A minibinder against the conjugative transposon protein TraO

Our starting design is a 63-residue minibinder that lays two helices across the strands of its target, the conjugative transposon protein TraO. Every structure and binding outcome here is a computational prediction, not a measurement.

The target: MKKALLFAFIFMAAINVKAQNGTKFFSLRGGWVAKNAFTGTLSLDVSTKYFNQNEIYAEYYQNYKNHDLKTVMGGFVLKPVMFRNGNTALRFRLGAGLGSTTRKFVAAPQVGLEYAQSIGKGFDLLIINRNQVLFWGDKTDKWRIGLEAGIRIPIN

The starting design: SFEFFFRAAIAGLEALIAYYEGLPDEGSEEERELQKELLHNMKLALAAFKAFFELFKAAEADD

Folding the sequences together gives this model.
Amino acid sequence: MKKALLFAFIFMAAINVKAQNGTKFFSLRGGWVAKNAFTGTLSLDVSTKYFNQNEIYAEYYQNYKNHDLKTVMGGFVLKPVMFRNGNTALRFRLGAGLGSTTRKFVAAPQVGLEYAQSIGKGFDLLIINRNQVLFWGDKTDKWRIGLEAGIRIPIN
Amino acid sequence: SFEFFFRAAIAGLEALIAYYEGLPDEGSEEERELQKELLHNMKLALAAFKAFFELFKAAEADD
Repeated sequence: MKKALLFAFIFMAAINVKAQNGTKFFSLRGGWVAKNAFTGTLSLDVSTKYFNQNEIYAEYYQNYKNHDLKTVMGGFVLKPVMFRNGNTALRFRLGAGLGSTTRKFVAAPQVGLEYAQSIGKGFDLLIINRNQVLFWGDKTDKWRIGLEAGIRIPIN
Repeated sequence: SFEFFFRAAIAGLEALIAYYEGLPDEGSEEERELQKELLHNMKLALAAFKAFFELFKAAEADD
């Protein structure tokens, strides 16, 4: 059952996040995906050695010109840091997600870039490029190249 | 275009790697280890972007 497999994946990811040592964060992001779509994304992040991060996320995608093109996805992202000073971090994003279009199971590897700007009290302003390829979906927006903006909040 | 974005990102990563590889090996052991980690991460990012770009080009050229 596809729902059971999705629950098992999310449960395993959540266990891994809970078991990790390091500062934990929640983020809320909104974005645009070329050419006619938007996303809303929630995530939990954990800082690891060398200021790298691991992320699990849940994403809703909606094409506003073709209302049948909707996607709900959950996944994980490894975020190795490439540059950091006291207030700014640039991270590479490498990850994968599993989910469903309106009718079909999909899997989506992704690469991207994440810019994080400290805005005080542990809060970060995020600007994120995400580039995804969807497999097994019907004729949907298979190539999803997007830009998200949002806020990341410490939760420990 | 999307192709231009990927080519620019790859070129930028290559330039950043070259800059960091040209820096003197100075500082404490902890600082040098962090610098090596950053360089490793940049090279990983470059490899991943290149692989993803090839996948994109192949999908565009041939279906």

Helix 2 makes most of the contact. At one end, its E37 and N41 hydrogen-bond to target N52. Further along, its A45, A48 and F49 gather around target F92, and its F56 and A59 meet target W143. Helix 1 adds F2, F5 and F6.

1. We begin with F5->M + E37->L. All told, this variant is predicted to bind far more weakly than the start. Binder F5 rested on target N129, and E37 touched target Y50 while bonding to N52. Leucine's side chain cannot make that bond, but with no reliable pose, we cannot blame either edit alone.

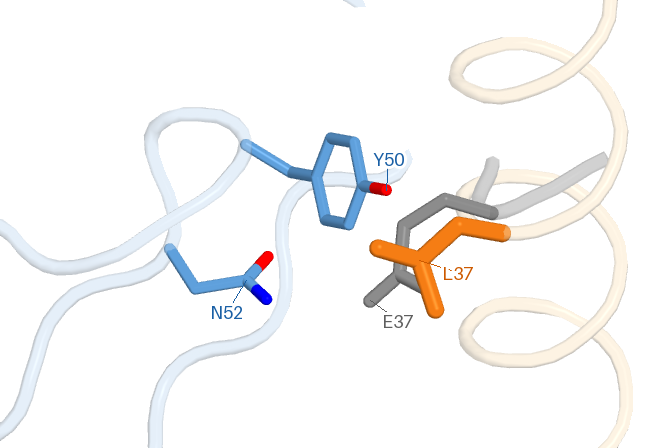
E37->L beside target Y50 and N52, overlaid on the earlier pose, with the old side chain gray, the new one orange and target residues blue. Dashes in these pictures mark polar contacts in a single prediction; only those that persist from model to model count as bonds in the text.

2. Next is F52->Q. Basically, it pushes predicted binding downward. The ring covered target P109 to V111 and N131 to V133, and the variant cannot be placed with confidence. In this setting, glutamine apparently fails to make up for that packing.

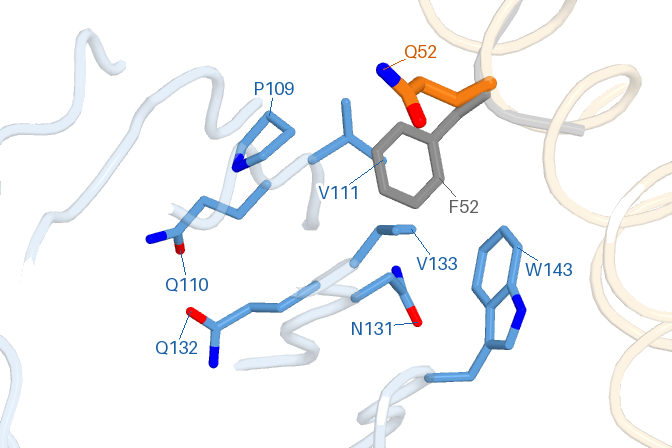
F52->Q on the earlier pose, near target P109, V111, N131 and V133.

3. Against the best design so far, still the start, L13->M likely ties on predicted binding. Leucine grazes target M82 and methionine grazes target L113, so neither seems to contribute much. We keep leucine.

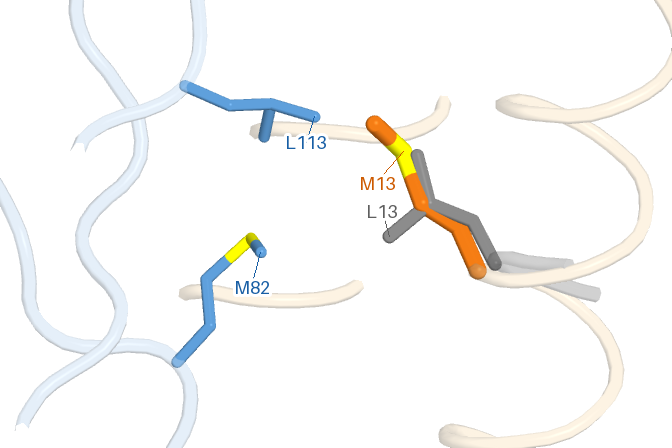
L13->M with target M82 and L113.

4. All told, the M42->I + A45->V variant is expected to bind far more weakly. Binder M42 lay against target M82 and A45 against target F92; now no dependable pose emerges. Both replacements branch near the backbone and might crowd the interface, though this step cannot separate them.

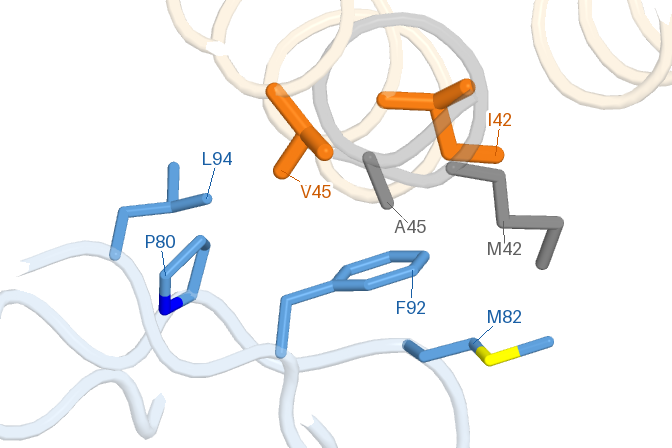
M42->I + A45->V with target P80, M82, F92 and L94.

5. Basically, L38->M pushes computed binding upward, and we carry it forward. Methionine keeps leucine's contacts with target V81 and M82 and adds F83, while binder L34 picks up target F51. A longer, flexible chain probably follows this hydrophobic stretch better.

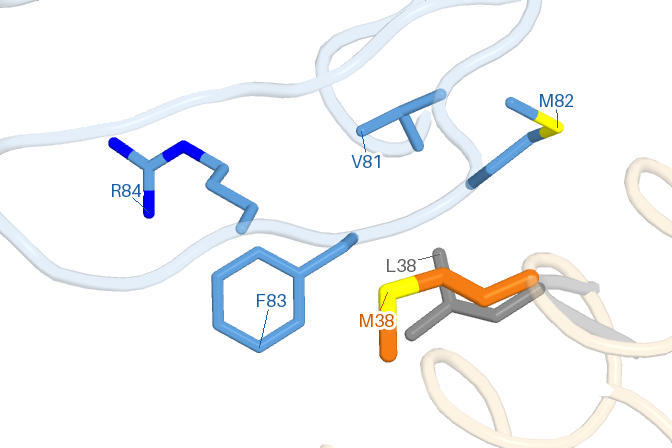
L38->M with target V81, M82, F83 and R84.

6. Against the best design so far, A48->I + F52->Y likely loses on predicted binding. Binder position 48 moves from target F92 to L94, and the tyrosine bonds to the backbone of target G95, leaving N131 to V133 and W143. The pose shifts and helix 1 loses contacts, suggesting that the added bulk displaces the binder.

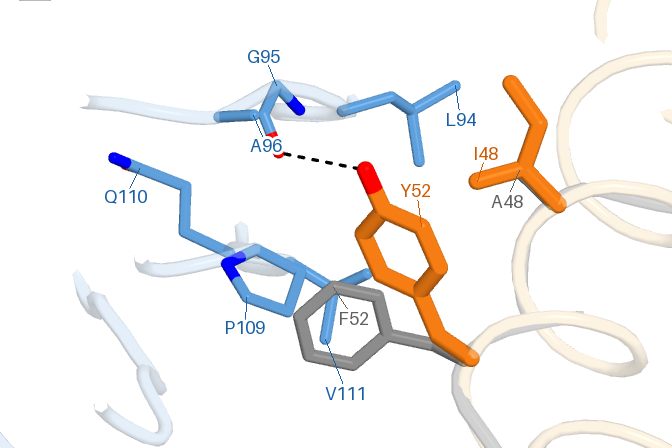
A48->I + F52->Y near target L94, G95 and V111, with the old binder laid onto the new pose.

7. Now take N41->T + F52->Y. All told, modelled binding is far weaker, and no pose is trustworthy. Binder N41 nestled against target P80 and bonded to the backbone of V81, which the shorter threonine may not reach. The tyrosine could also be responsible.

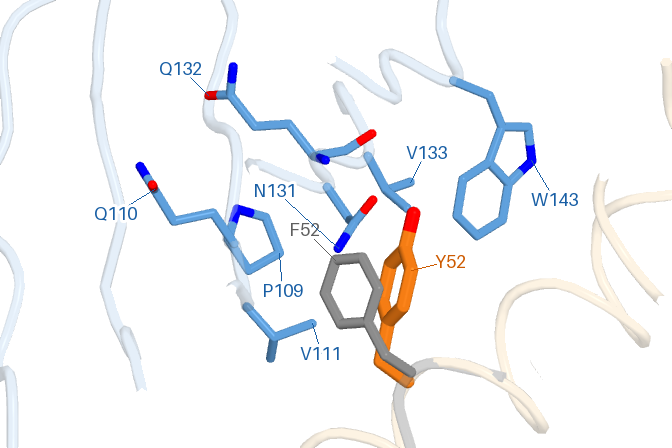
F52->Y on the earlier pose, near target P109, V111, V133 and W143.

8. Basically, M42->T raises predicted binding, so it stays. Threonine still touches target M82, and binder Y20 gains a hydrogen bond to that residue's backbone. Perhaps the smaller side chain lets the tyrosine approach.

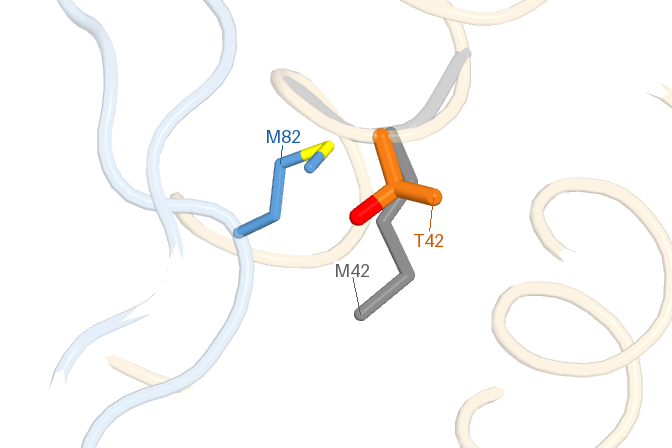
M42->T with target M82.

9. Against the best design so far, A48->G + A59->M likely wins on computed binding, and we keep both. Glycine only brushes target F92, where alanine packed, while methionine extends from target W143 to V133 and K142. Binder F5 gains target I145, and F6 loses target N131. Methionine's reach is a plausible explanation, but neither edit is tested alone.

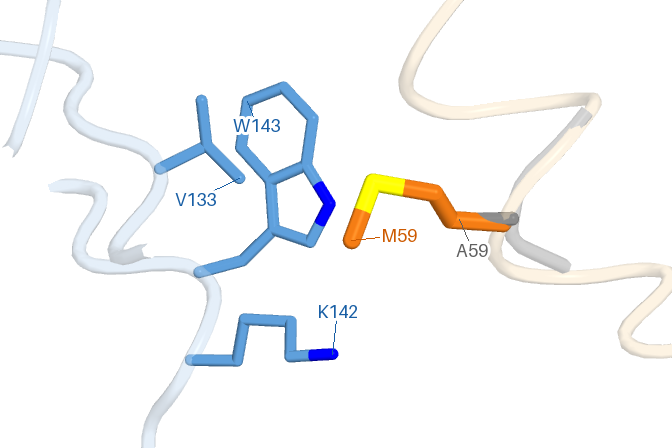
A59->M with target V133, K142 and W143.

10. All told, the L34->F + N41->F variant is predicted to bind far more weakly. It has no convincing placement. Binder L34 sat against target Y50 and F51, and N41 bonded to target N52 and the V81 backbone. Phenylalanine cannot supply those bonds, and either ring may be too large.

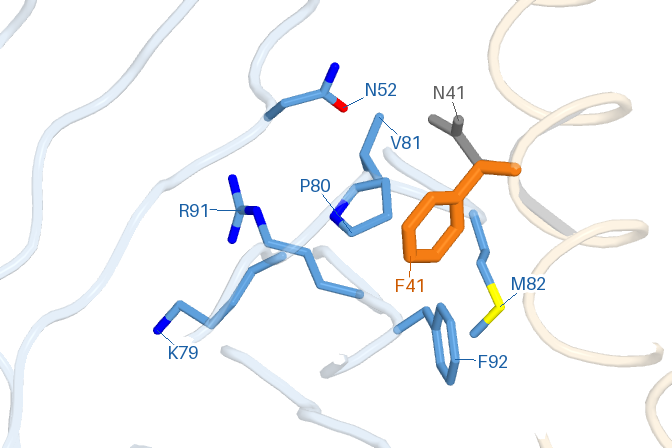
N41->F on the earlier pose, near target N52, P80, V81 and F92.

11. Basically, N41->H + F52->P pushes expected binding sharply downward. Histidine keeps the bond to the target's V81 backbone but loses the one to N52. Proline retains only target W143 from the ring's broad footprint, and binder F5 loses contacts too. Since proline tends to disrupt helices, the cost may go beyond lost packing.

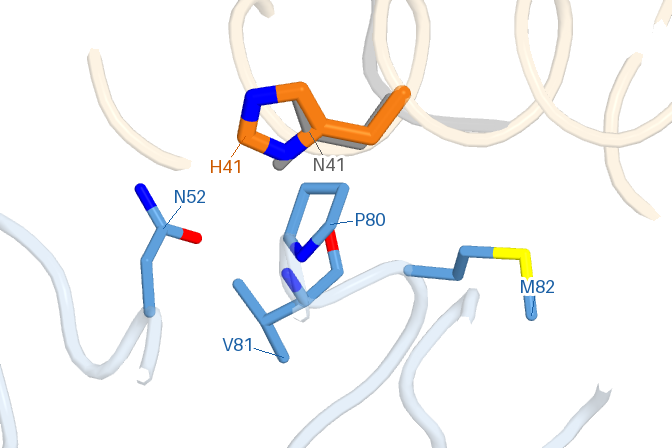
N41->H with target N52, P80, V81 and M82.

12. Against the best design so far, L13->G + F52->V likely loses on modelled binding. Glycine gives up target M82, which leucine by now rests against, and valine reaches only target V111. The binder shifts, and its D63 forms a salt bridge with target K142, apparently too little to offset the lost packing.

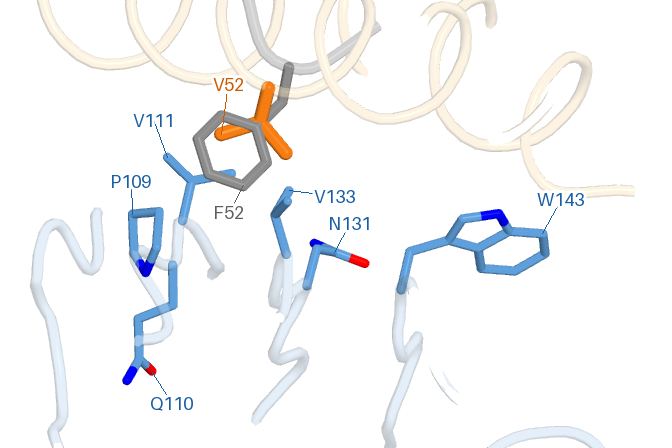
F52->V with target P109, V111, V133 and W143.

13. All told, the F2->I variant is predicted to bind about as well, so F2 stays. Isoleucine holds target I145 and lets go of A34, while binder F6 trades target I145 for W143. The ring at binder position 2 seems dispensable.

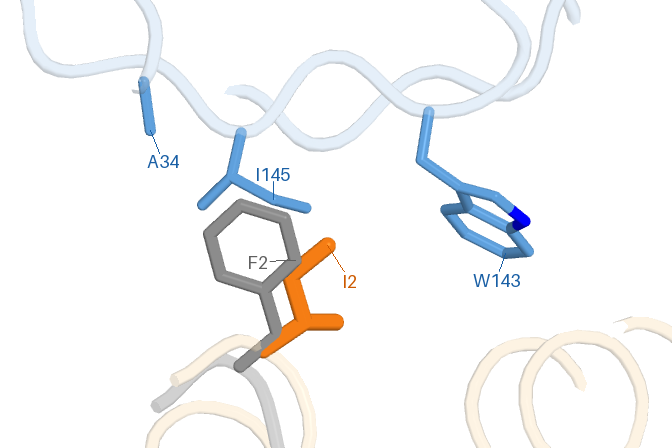
F2->I with target A34, W143 and I145.

14. Basically, F5->H + F52->Q pushes predicted binding upward, and both edits go forward. Histidine leaves target N129, keeps I145 and hydrogen-bonds to N131. Glutamine packs less widely than the ring but bonds to the target backbone at P109 and N131. Binder F6, L55 and F56 gain contacts, though F2 and F6 lose target I145. Remember that F52->Q alone loses in step 2. Its value apparently depends on H5, the edits adopted in between, or both.

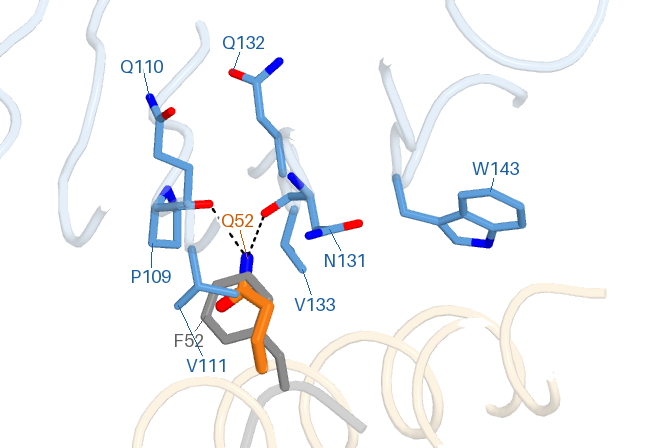
F52->Q with target P109, V111, N131 and V133.

15. Against the best design so far, L16->D likely ties on computed binding, and we keep leucine. Both side chains only skim target M82, which probably explains why a charge is tolerated here.

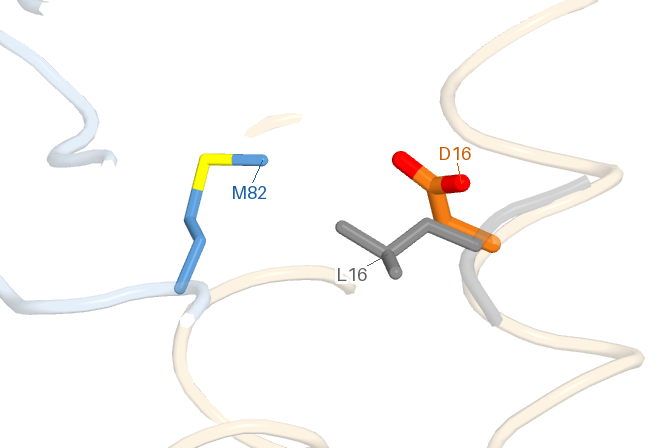
L16->D with target M82.

16. All told, the M38->F + A45->V variant is expected to bind far more weakly. The binder adopts a different pose, with F38 off target V81 to F83, and V45 touching target P80 as well as F92. A45->V also appears in step 4's large loss, so crowding there is a reasonable suspicion, although no variant isolates it.

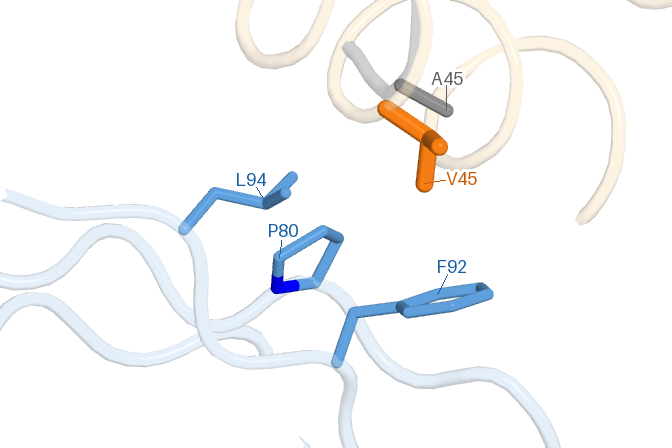
A45->V near target P80, F92 and L94, with the old binder laid onto the new pose.

17. Basically, Q52->M pushes predicted binding steeply downward. Methionine lies against target P109 to V111 and V133 but cannot make glutamine's bonds to the backbone. Binder L13, L34 and M38 also lose contacts. This single edit suggests that, in this design, those hydrogen bonds help seat the whole binder.

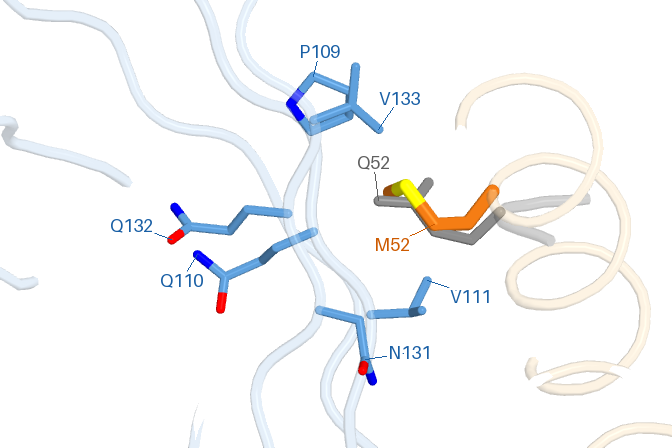
Q52->M with target P109, V111, N131 and V133.

The best design overall comes from step 14 and carries F5->H + L38->M + M42->T + A48->G + F52->Q + A59->M. It is predicted to bind far better than the start, with a confidently modelled interface.

Its sequence: SFEFHFRAAIAGLEALIAYYEGLPDEGSEEERELQKEMLHNTKLALAGFKAQFELFKAMEADD

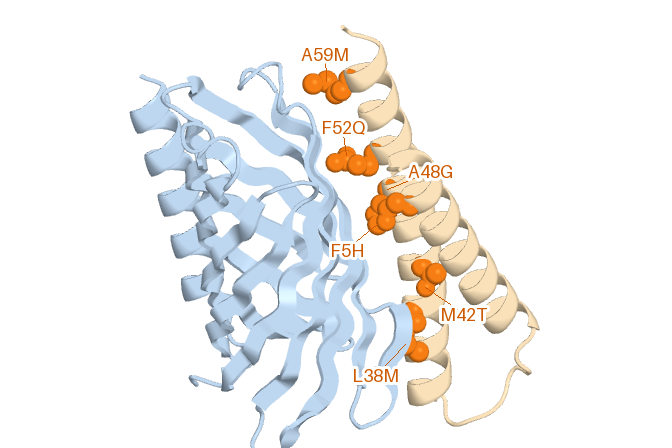
The final complex, with the target pale blue, the binder pale orange and side chains that differ from the start as orange spheres.

So what does TraO want from a binder? The predictions favor a hydrophobic face on helix 2, held by well-placed polar groups. That means flexible methionines at binder position 38, beside target V81 to F83, and at 59, beside target V133 and K142, the latter tested only with G48. Between them, they favor small residues at 42, 45 and 48, while binder F49 and F56, never varied, provide broad aromatic contact. The favored polar groups are binder E37 and N41 facing target N52, and Q52 reaching the target backbone, accompanied by H5 at target N131.

Binder positions 2, 13 and 16 tolerate the single edits tried. The predictions disfavor methionine in place of Q52. With the caution that these edits come in pairs, they also argue against replacing E37 or N41, putting rings at 34 or 38, enlarging 45 or 48, and placing tyrosine, valine or proline at 52.